A phenylalanine on a helix of Immunity protein 50, from Selenomonas ruminantium, marked the binding site considered here. The site also took in a tryptophan, several lysines and a loop bearing acidic side chains.

Target sequence: MKKDIRREYNWYNYCHKNIFIENLYGHDIPALDDVDIEYMDIKLSPNKEMVSSVQFVIRLRALPDNMPAKWRISNVNCLKIKLDVIEVDCVNIKSAATGRSAIDVYTDENNIVLRVSGAITGIIKCPLEYKQTLEDGTQLVDDKCFAITEIKGIHED

Starting minibinder, 80 residues: MKKLIKLYKKIVEKYKKKGYDPEDVSVAFAPPGSGPEDAPVAFEFDPDDPDDPDIFINPNFDPDDEDFEPKIYVYLRRRR

Backbone model:
């Protein structure tokens, strides 16, 4: 039997806050191969006064078995996830159709590449690592330019 | 688990005084000798219920272990 390569080729491996999704799903973290991209927010700063970024707001229909109790009470039926890509050095995006999309994440030299296919198509690139200076004595986790910035159980009609 | 909730709230308040919104601060707690990738419990702010955070617990973790002396890992969301 073929192993599910998408689960071993974990999109979250290159992702800040990946332990949150791992605790939520355990071994069954879904691939981003059939997701609803609710929207993309693209901010480009050509004069470099701000950080160029892309945010995906996506919905996953695969629910974790071990969700927070608050979500069970609220009759959650899907997950809303925000993914941020910062210090973006390449954005090539086309909105070609309606429907679902896939996001394939891999490395290329010292970059992270997000390849989007389906209703939205294109490529987004950023550096693999983001340098961050610690502000106090608490151990700060090293940031990646690719990050999970929200995980929330929601109910959709 | 009350000990960890109190510690989480102290950390959020510390960063709030530094100008971070609570929504921008996440905390993971790991055993001594472990990195953040092995943290069995993680806390996220819930803007709909500010006093009751979302808590993501590995199934193998005993939240009532009074001998758990955590290493603290703070995740700060970048402002755009």
């Amino acid at each position: 039997m073929k192993k599910d390569i998408r689960r071993e080729y974990n999109w979250y491996n290159y992702c800040h806050k990946n332990i949150f999704i791992e605790n939520l799903y355990g071994h069954d973290i879904p691939a981003l191969d059939d997701v609803d991209i609710e929207y993309m927010d693209i901010k480009l700063s050509p004069n470099k006064e701000m950080v160029s970024s892309v945010q995906f707001v996506i919905r996953l229909r695969a629910l974790p078995d071990n969700m927070p109790a608050k979500w069970r009470i609220s009759n959650v039926n899907c997950l809303k996830i925000k993914l941020d890509v910062i210090e973006v050095d390449c954005v090539n995006i086309k909105s070609a159709a309606t429907g679902r999309s896939a996001i394939d994440v891999y490395t290329d030299e010292n970059n992270i590449v997000l390849r989007v296919s389906g209703a939205i198509t294109g490529i987004i690139k950023c550096p693999l690592e983001y340098k961050q200076t610690l502000e106090d004595g608490t151990q700060l986790v090293d940031d990646k330019c690719f990050a999970i910035t929200e995980i929330k159980g929601i109910h959709e009609d | 688990m009350k000990k960890l909730i109190k510690l989480y709230k102290k950390i959020v308040e510390k960063y709030k005084k530094k100008g971070y919104d609570p929504e921008d601060v996440s905390v993971a707690f790991a055993p001594p000798g472990s990195g953040p990738e092995d943290a069995p419990v993680a806390f996220e702010f819930d803007p709909d219920d500010p006093d009751d955070p979302d808590i993501f617990i590995n199934p193998n973790f005993d939240p009532d272990d009074e001998d758990f002396e955590p290493k603290i890992y703070v995740y700060l969301r970048r402002r755009r």

All structures and binding effects described here were inferred by computation, and none was observed experimentally.

In the starting model, binder residues S26, A42, F56 and Y75 surrounded that phenylalanine, target F20. The binder's fourth strand paired with target Q139 and V141, while binder D46 and D54 met target K70 and K152. Each mutant of the binder was made from, and compared with, the best design so far, called the incumbent.

## Mutant 1: Y20R/Y75N

With Y20R/Y75N applied, predicted binding was greatly reduced. Binder Y75, on the fourth strand, had rested against target H16, K17, F20 and V141, whereas loop residue Y20 had no regular partner. The mutant could not be placed reliably on the target. Asparagine probably covered too little of this surface, although the mutations were not separated.

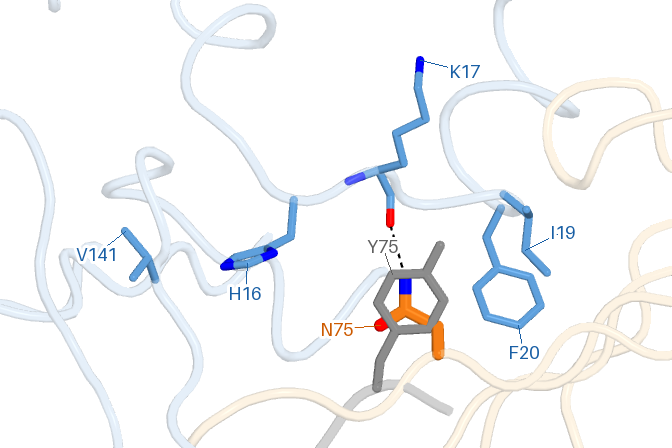
Y75N beside target H16, K17, I19, F20 and V141, with the old side chain gray, the new one orange and target residues blue. These views use one predicted model apiece and draw its polar contacts as dashes; the text follows the consensus of the predictions, so the two can differ.

## Mutant 2: Y75H/R80W

Y75H/R80W was computed to be affinity-reducing. Histidine kept a ring at binder position 75, and tryptophan removed a positive charge that had lain near target K43, yet no dependable complex emerged. Like asparagine, histidine may have been too small and polar for the patch around target F20.

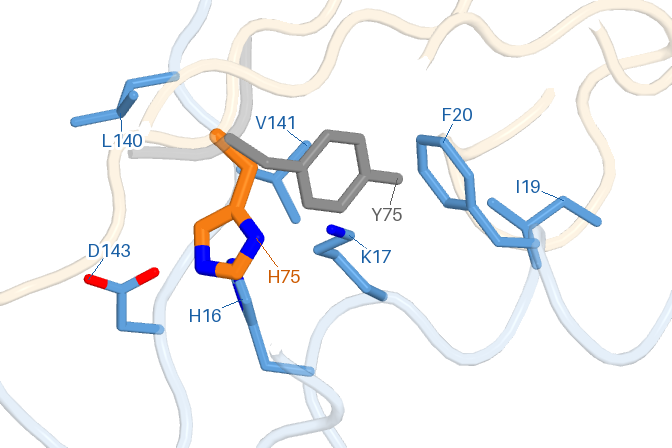
Y75H, overlaid on the earlier pose, near target H16, K17, F20 and V141.

## Mutant 3: F43S/D46A

For F43S/D46A, the model expected binding to fall sharply. Binder loop residue D46 had formed salt bridges with target K70 and K152, while F43, on the second strand, only grazed target F20. The mutant's placement was uncertain. Alanine could not pair with lysine, and losing the phenylalanine might also have loosened the binder's fold.

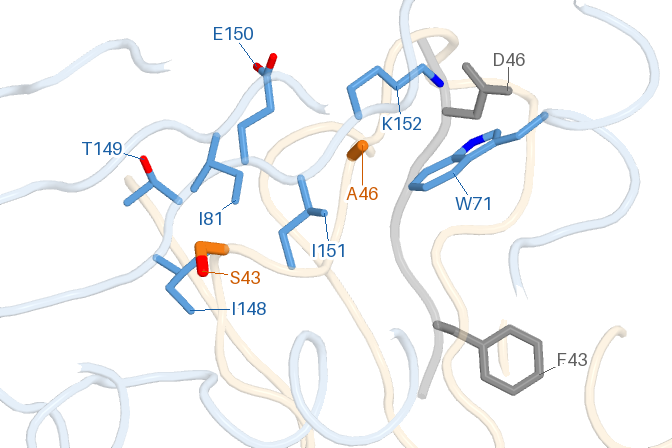
D46A and F43S, overlaid on the earlier pose, with target W71, E150, I151 and K152.

## Mutant 4: D54F/R77S

With D54F/R77S, modelled binding was much weaker. Binder D54, on the third strand, had paired with target K70 and K152, and loop residue R77 had leaned on target T149. No trustworthy arrangement was found. A plausible cause was that a nonpolar ring offered the lysines no countercharge.

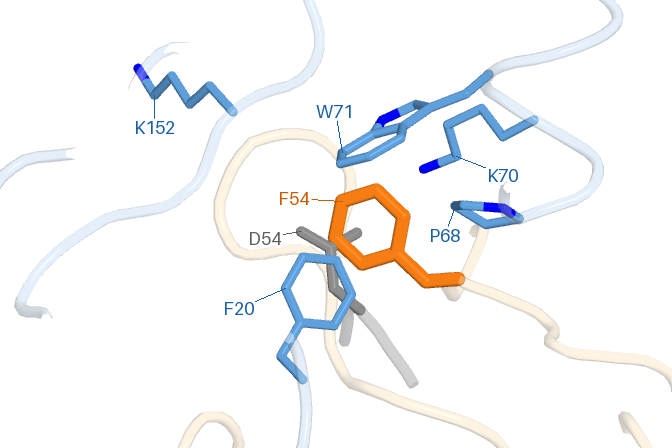
D54F with target F20, P68, K70, W71 and K152.

## Mutant 5: Y15F/D52N/R79K

The prediction for Y15F/D52N/R79K was enhanced affinity, and this mutant replaced the starting design as incumbent. On the binder's first helix, Y15 had skimmed target E135, D136 and T138, whereas F15 settled against E135. N52 retained the backbone hydrogen bond to target K70, position 79 stayed unengaged, and binder R80 gained contact with target K43. Dropping the hydroxyl may have let the ring sit closer, but no single mutation could be credited.

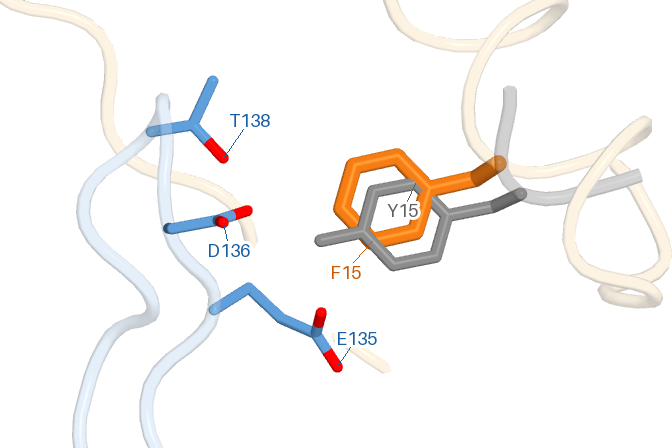
Y15F beside target E135, D136 and T138.

## Mutant 6: K14L/F43Y/D54N

For K14L/F43Y/D54N, binding was expected to drop steeply. Binder K14 and F43 had been marginal to the interface, but D54 had made a salt bridge with target K70 and both touched and hydrogen-bonded to target W71. The new complex was unresolved. Since asparagine preserves aspartate's shape, the result hinted that the charge mattered, though the accompanying mutations could have contributed.

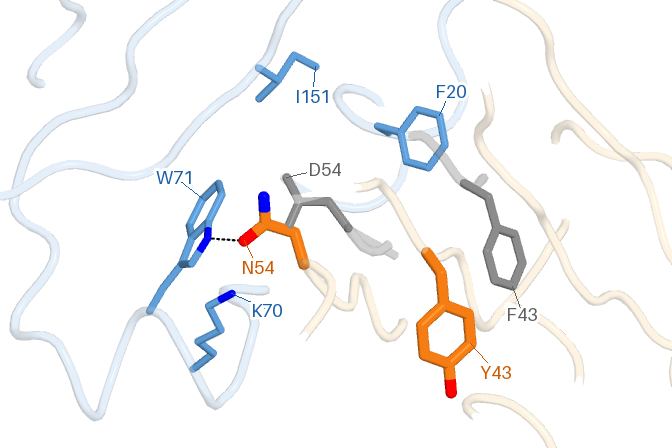
D54N and F43Y with target F20, K70, W71 and I151.

## Mutant 7: P40N/N58H/P59Q

With P40N/N58H/P59Q in place, computed binding was severely reduced. All three binder residues had brushed target N23, and P59 also target N66. Such light contacts did not explain why the mutant lacked a reliable docking position. Removing two prolines may have made the backbone too flexible.

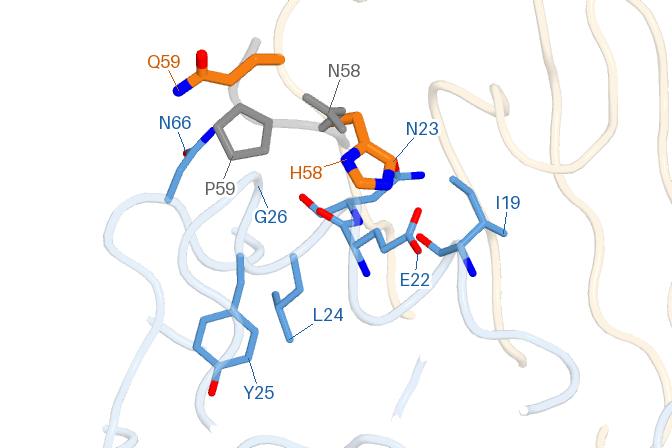
N58H and P59Q, overlaid on the earlier pose, near target N23, L24 and N66.

## Mutant 8: P40V/A42L

P40V/A42L was predicted to be strongly affinity-enhancing and became the incumbent. On the binder's second strand, A42 had reached only target F20, but leucine spanned I19, F20 and N23. V40 made no lasting contact, so better filling of the helical patch by leucine was the likelier, though unproven, explanation.

Elsewhere, binder K14 and F15 engaged target T138, and binder R80 met target D41. Binder A39 and F56 gave up backbone hydrogen bonds to target N23, and F56 left target I151.

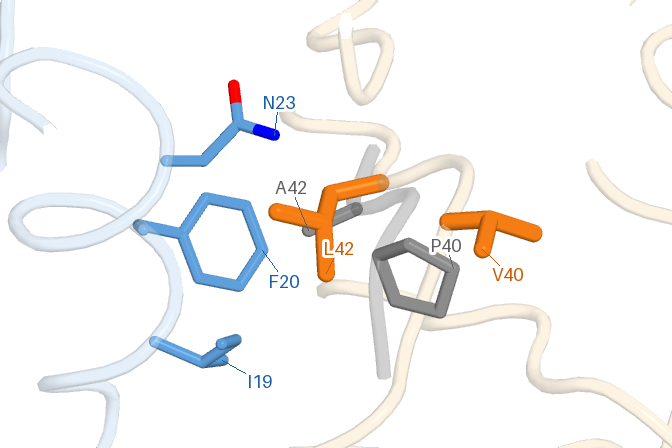
A42L and P40V beside target I19, F20 and N23.

## Mutant 9: K18E/R77Q

For K18E/R77Q, the model expected a large fall in binding. On the binder's helix, K18 had formed salt bridges with target E135 and D136; glutamate instead set a negative charge beside E135, presumably repelling the loop. Binder K14 and F15 also lost hold of target T138. Binder Q77 still touched target T149, but without arginine's hydrogen bond to its backbone.

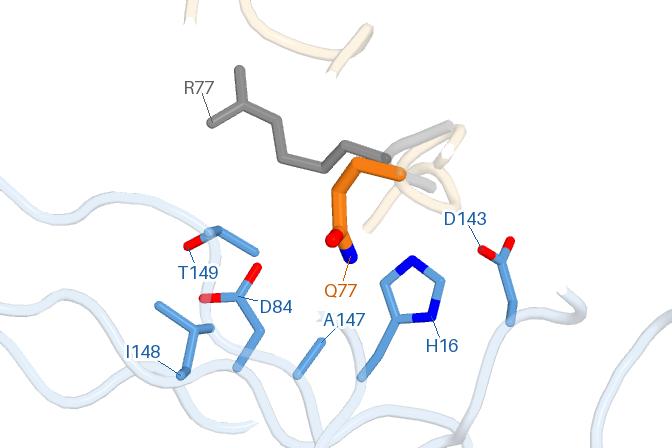
R77Q with target H16, D143, A147 and T149.

## Mutant 10: L42G/I72Q

With L42G/I72Q applied, predicted binding was reduced. Glycine scarcely reached target F20 and abandoned I19 and N23, while binder position 72 remained at the fringe of target Q139. Binder A28 and E44 picked up contact with F20, and binder A39 regained its bond to N23, but these apparently did not make up for leucine's bulk.

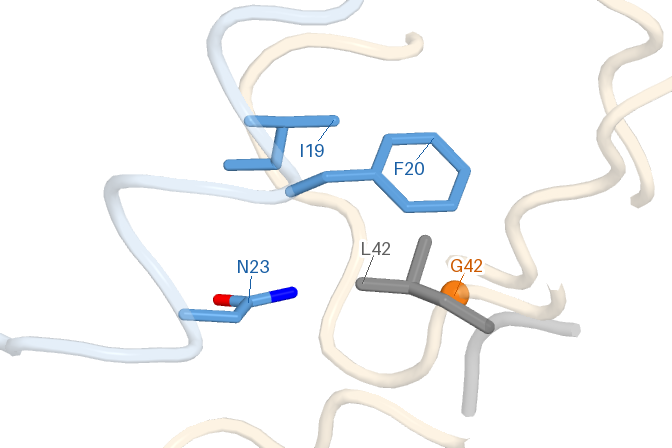
L42G beside target I19, F20 and N23.

## Mutant 11: N52V/D54E

The calculation classed N52V/D54E as strongly affinity-reducing. Binder N52 had made a backbone hydrogen bond with target K70, and D54 had engaged target K70, W71 and K152. No convincing complex remained. Glutamate kept the charge but added a methylene, suggesting that reach mattered too, unless valine had distorted the neighbouring loop.

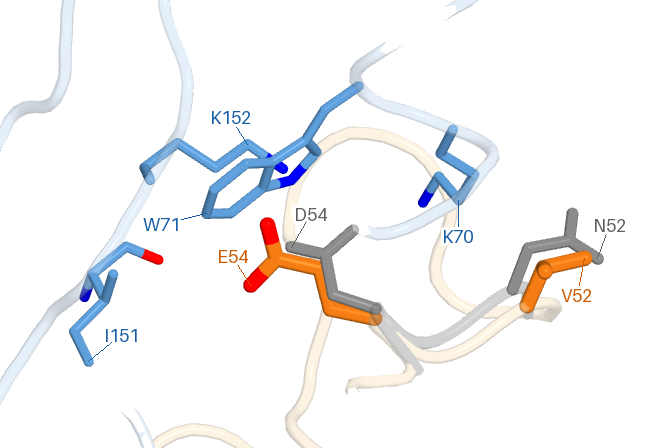
D54E and N52V, overlaid on the earlier pose, with target K70, W71, I151 and K152.

## Mutant 12: P36E/R78K

For P36E/R78K, binding was expected to fall heavily. In the binder's loops, P36 had rested on target V141, and R78 had lain against target I86, Y130 and D143, with a salt bridge to E87 and a hydrogen bond to Y130. The mutant's orientation was indeterminate. Lysine probably could not reproduce the network of arginine's flat guanidinium group, and glutamate was a poor chemical match for valine.

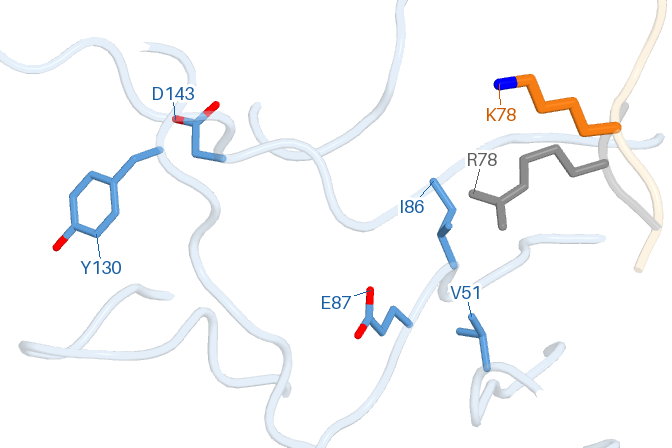
R78K among target V51, I86, E87, Y130 and D143.

## Mutant 13: L42V/E44P/L76K

With L42V/E44P/L76K, modelled binding was greatly diminished. Binder L42 had covered the patch around target F20, E44 had paired with target K17, and L76 had lain against target L140. No secure placement was obtained, and each mutation was suspect: valine shortened a hydrophobic side chain, proline could disrupt a strand, and lysine brought charge to a nonpolar contact.

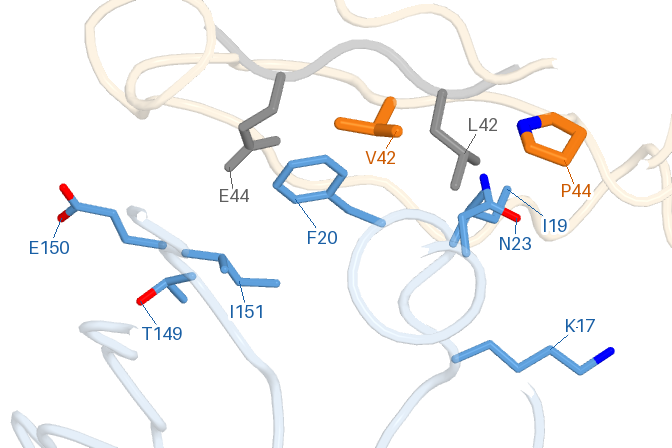
L42V and E44P with target K17, I19, F20, N23 and I151.

## Mutant 14: S34G/K71P

S34G/K71P was computed to lower affinity. Neither binder position had a consistent target partner before or after, but binder F15 and V74 both lost contact with target T138. The effect was presumably indirect, perhaps through proline altering the fourth strand or glycine loosening its loop.

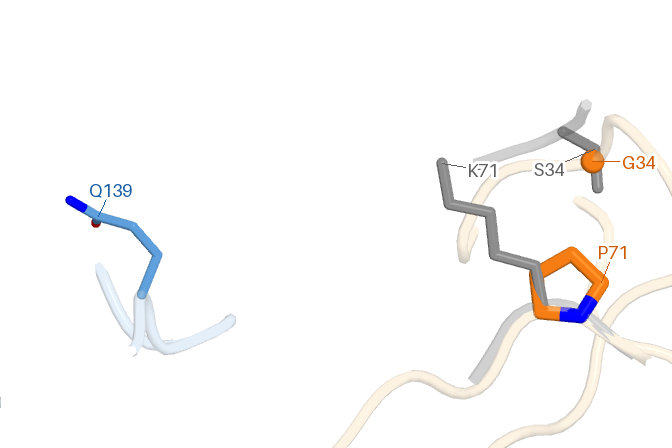
K71P and S34G with target Q139.

## Mutant 15: E44Q/K71D

For E44Q/K71D, the model expected binding to rise, and the mutant became the incumbent. On the binder's second strand, Q44 exchanged the salt bridge with target K17 for hydrogen bonds to K17 and the backbone of target I151. An amide can donate as well as accept, which may explain the gain. Binder D71 stayed clear of the target, though an indirect role remained possible, and binder R80 lost its packing against target D41.

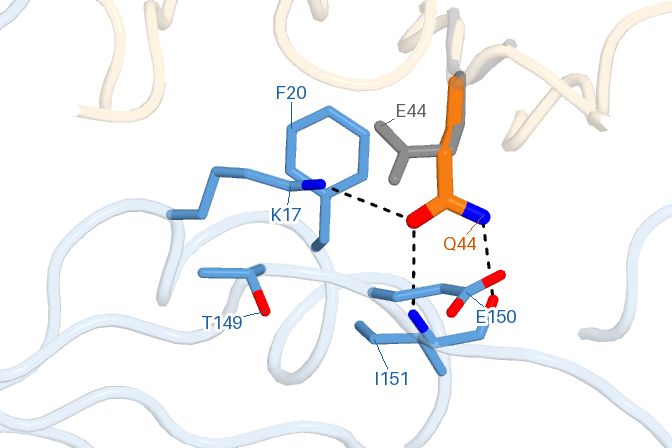
E44Q with target K17, F20, T149, E150 and I151.

## Mutant 16: R77E/R80M

With R77E/R80M applied, predicted binding was sharply reduced. Despite the nearby charge of target K43, the binder's terminal R80 had bonded to target D41 and S53 and lain along K43, Q55 and D84. Methionine merely grazed target V51. Binder E77 kept contact with target T149 and gained a salt bridge to K17, while binder R78 traded target E87 for K144, C145 and A147. These gains seemingly could not offset the lost polar network.

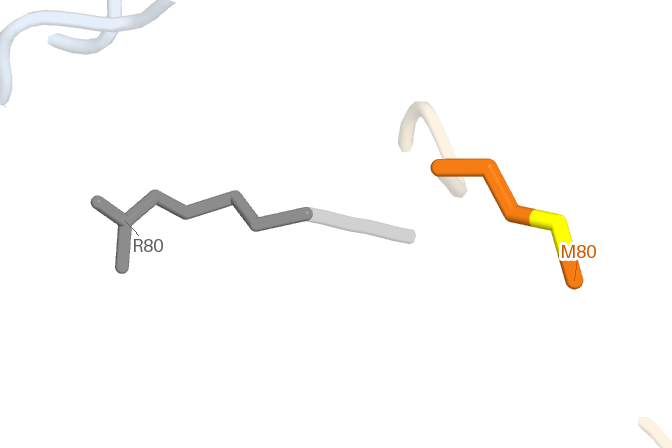
R80M, with the old binder overlaid on the new pose and no target residue near enough to draw.

## Mutant 17: P36Y/I72Q

The prediction for P36Y/I72Q was much lower affinity. Binder position 36 moved from target V141 to I19, Q72 lost a faint contact with target Q139, and the whole binder shifted. Binder E37 and R77 gained contacts with target K17 and E150, respectively, but binder K14 and F15 left target T138, and S26 lost its hydrogen bond to target K17. Tyrosine may have been too bulky for proline's place.

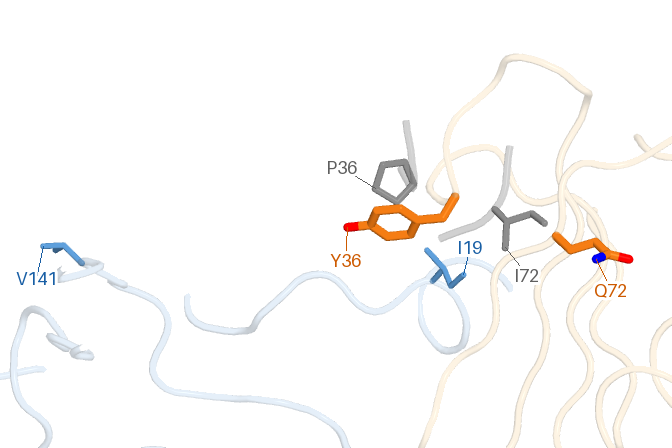
P36Y and I72Q with target I19 and V141.

## Mutant 18: F15Y/L42A

For F15Y/L42A, the model expected binding to fall markedly. Both mutations restored starting residues. Binder Y15 only skirted target E135 and L140, where F15 had pressed on E135 and T138, and binder A42 retained only target F20. Binder K14 and V74 also left T138, and binder R80 lost its salt bridge to target D41. The reversal supported the F15 and L42 pair without apportioning credit.

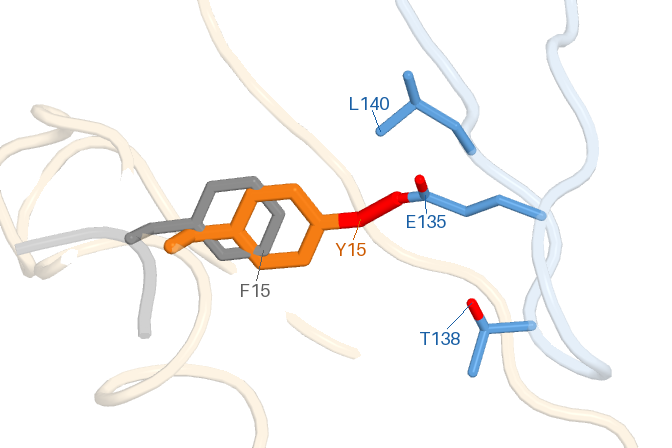
F15Y beside target E135, T138 and L140.

## The resulting design

The best design was mutant 15, carrying Y15F/P40V/A42L/E44Q/D52N/K71D/R79K. It was predicted to bind far better than the start, with a confidently modelled interface.

Final sequence: MKKLIKLYKKIVEKFKKKGYDPEDVSVAFAPPGSGPEDAVVLFQFDPDDPDNPDIFINPNFDPDDEDFEPDIYVYLRRKR

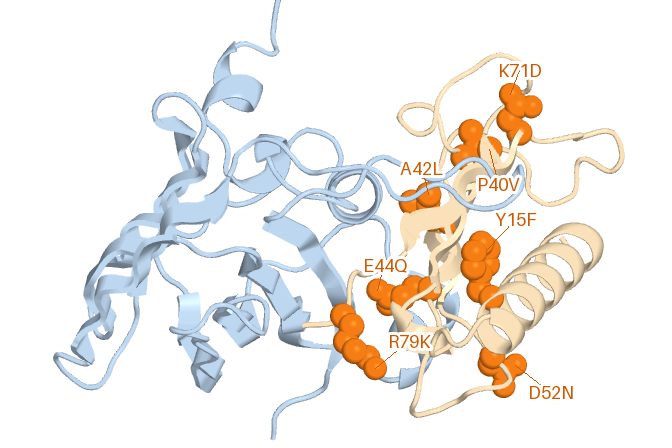
The whole final complex, with the target pale blue, the binder pale orange and side chains that differ from the start as orange spheres.

The predictions favored a binder that enclosed target F20 with substantial hydrophobic side chains: leucine at 42, phenylalanine at 56 and tyrosine at 75. Alongside, binder V74 paired its backbone with target Q139 and V141, flanked by nonpolar contacts from binder P36 and L76. F56 and V74 were never mutated, so their roles rested on the modelled structure alone.

Around this core, the preferred binder offered aspartates at 46 and 54 to target K70, lysines at 14 and 18 with phenylalanine at 15 to the acidic loop, and glutamine at 44 to target K17 and I151. Arginines at 78 and 80 served target E87 and D41.

Because mutations always came in groups, each preference remained an inference. The predictions disfavored smaller residues at 42 or 75, every tested replacement of D54, an acid at 18, loss of the terminal arginines, new prolines in the strands, and a bulky or charged residue at 36.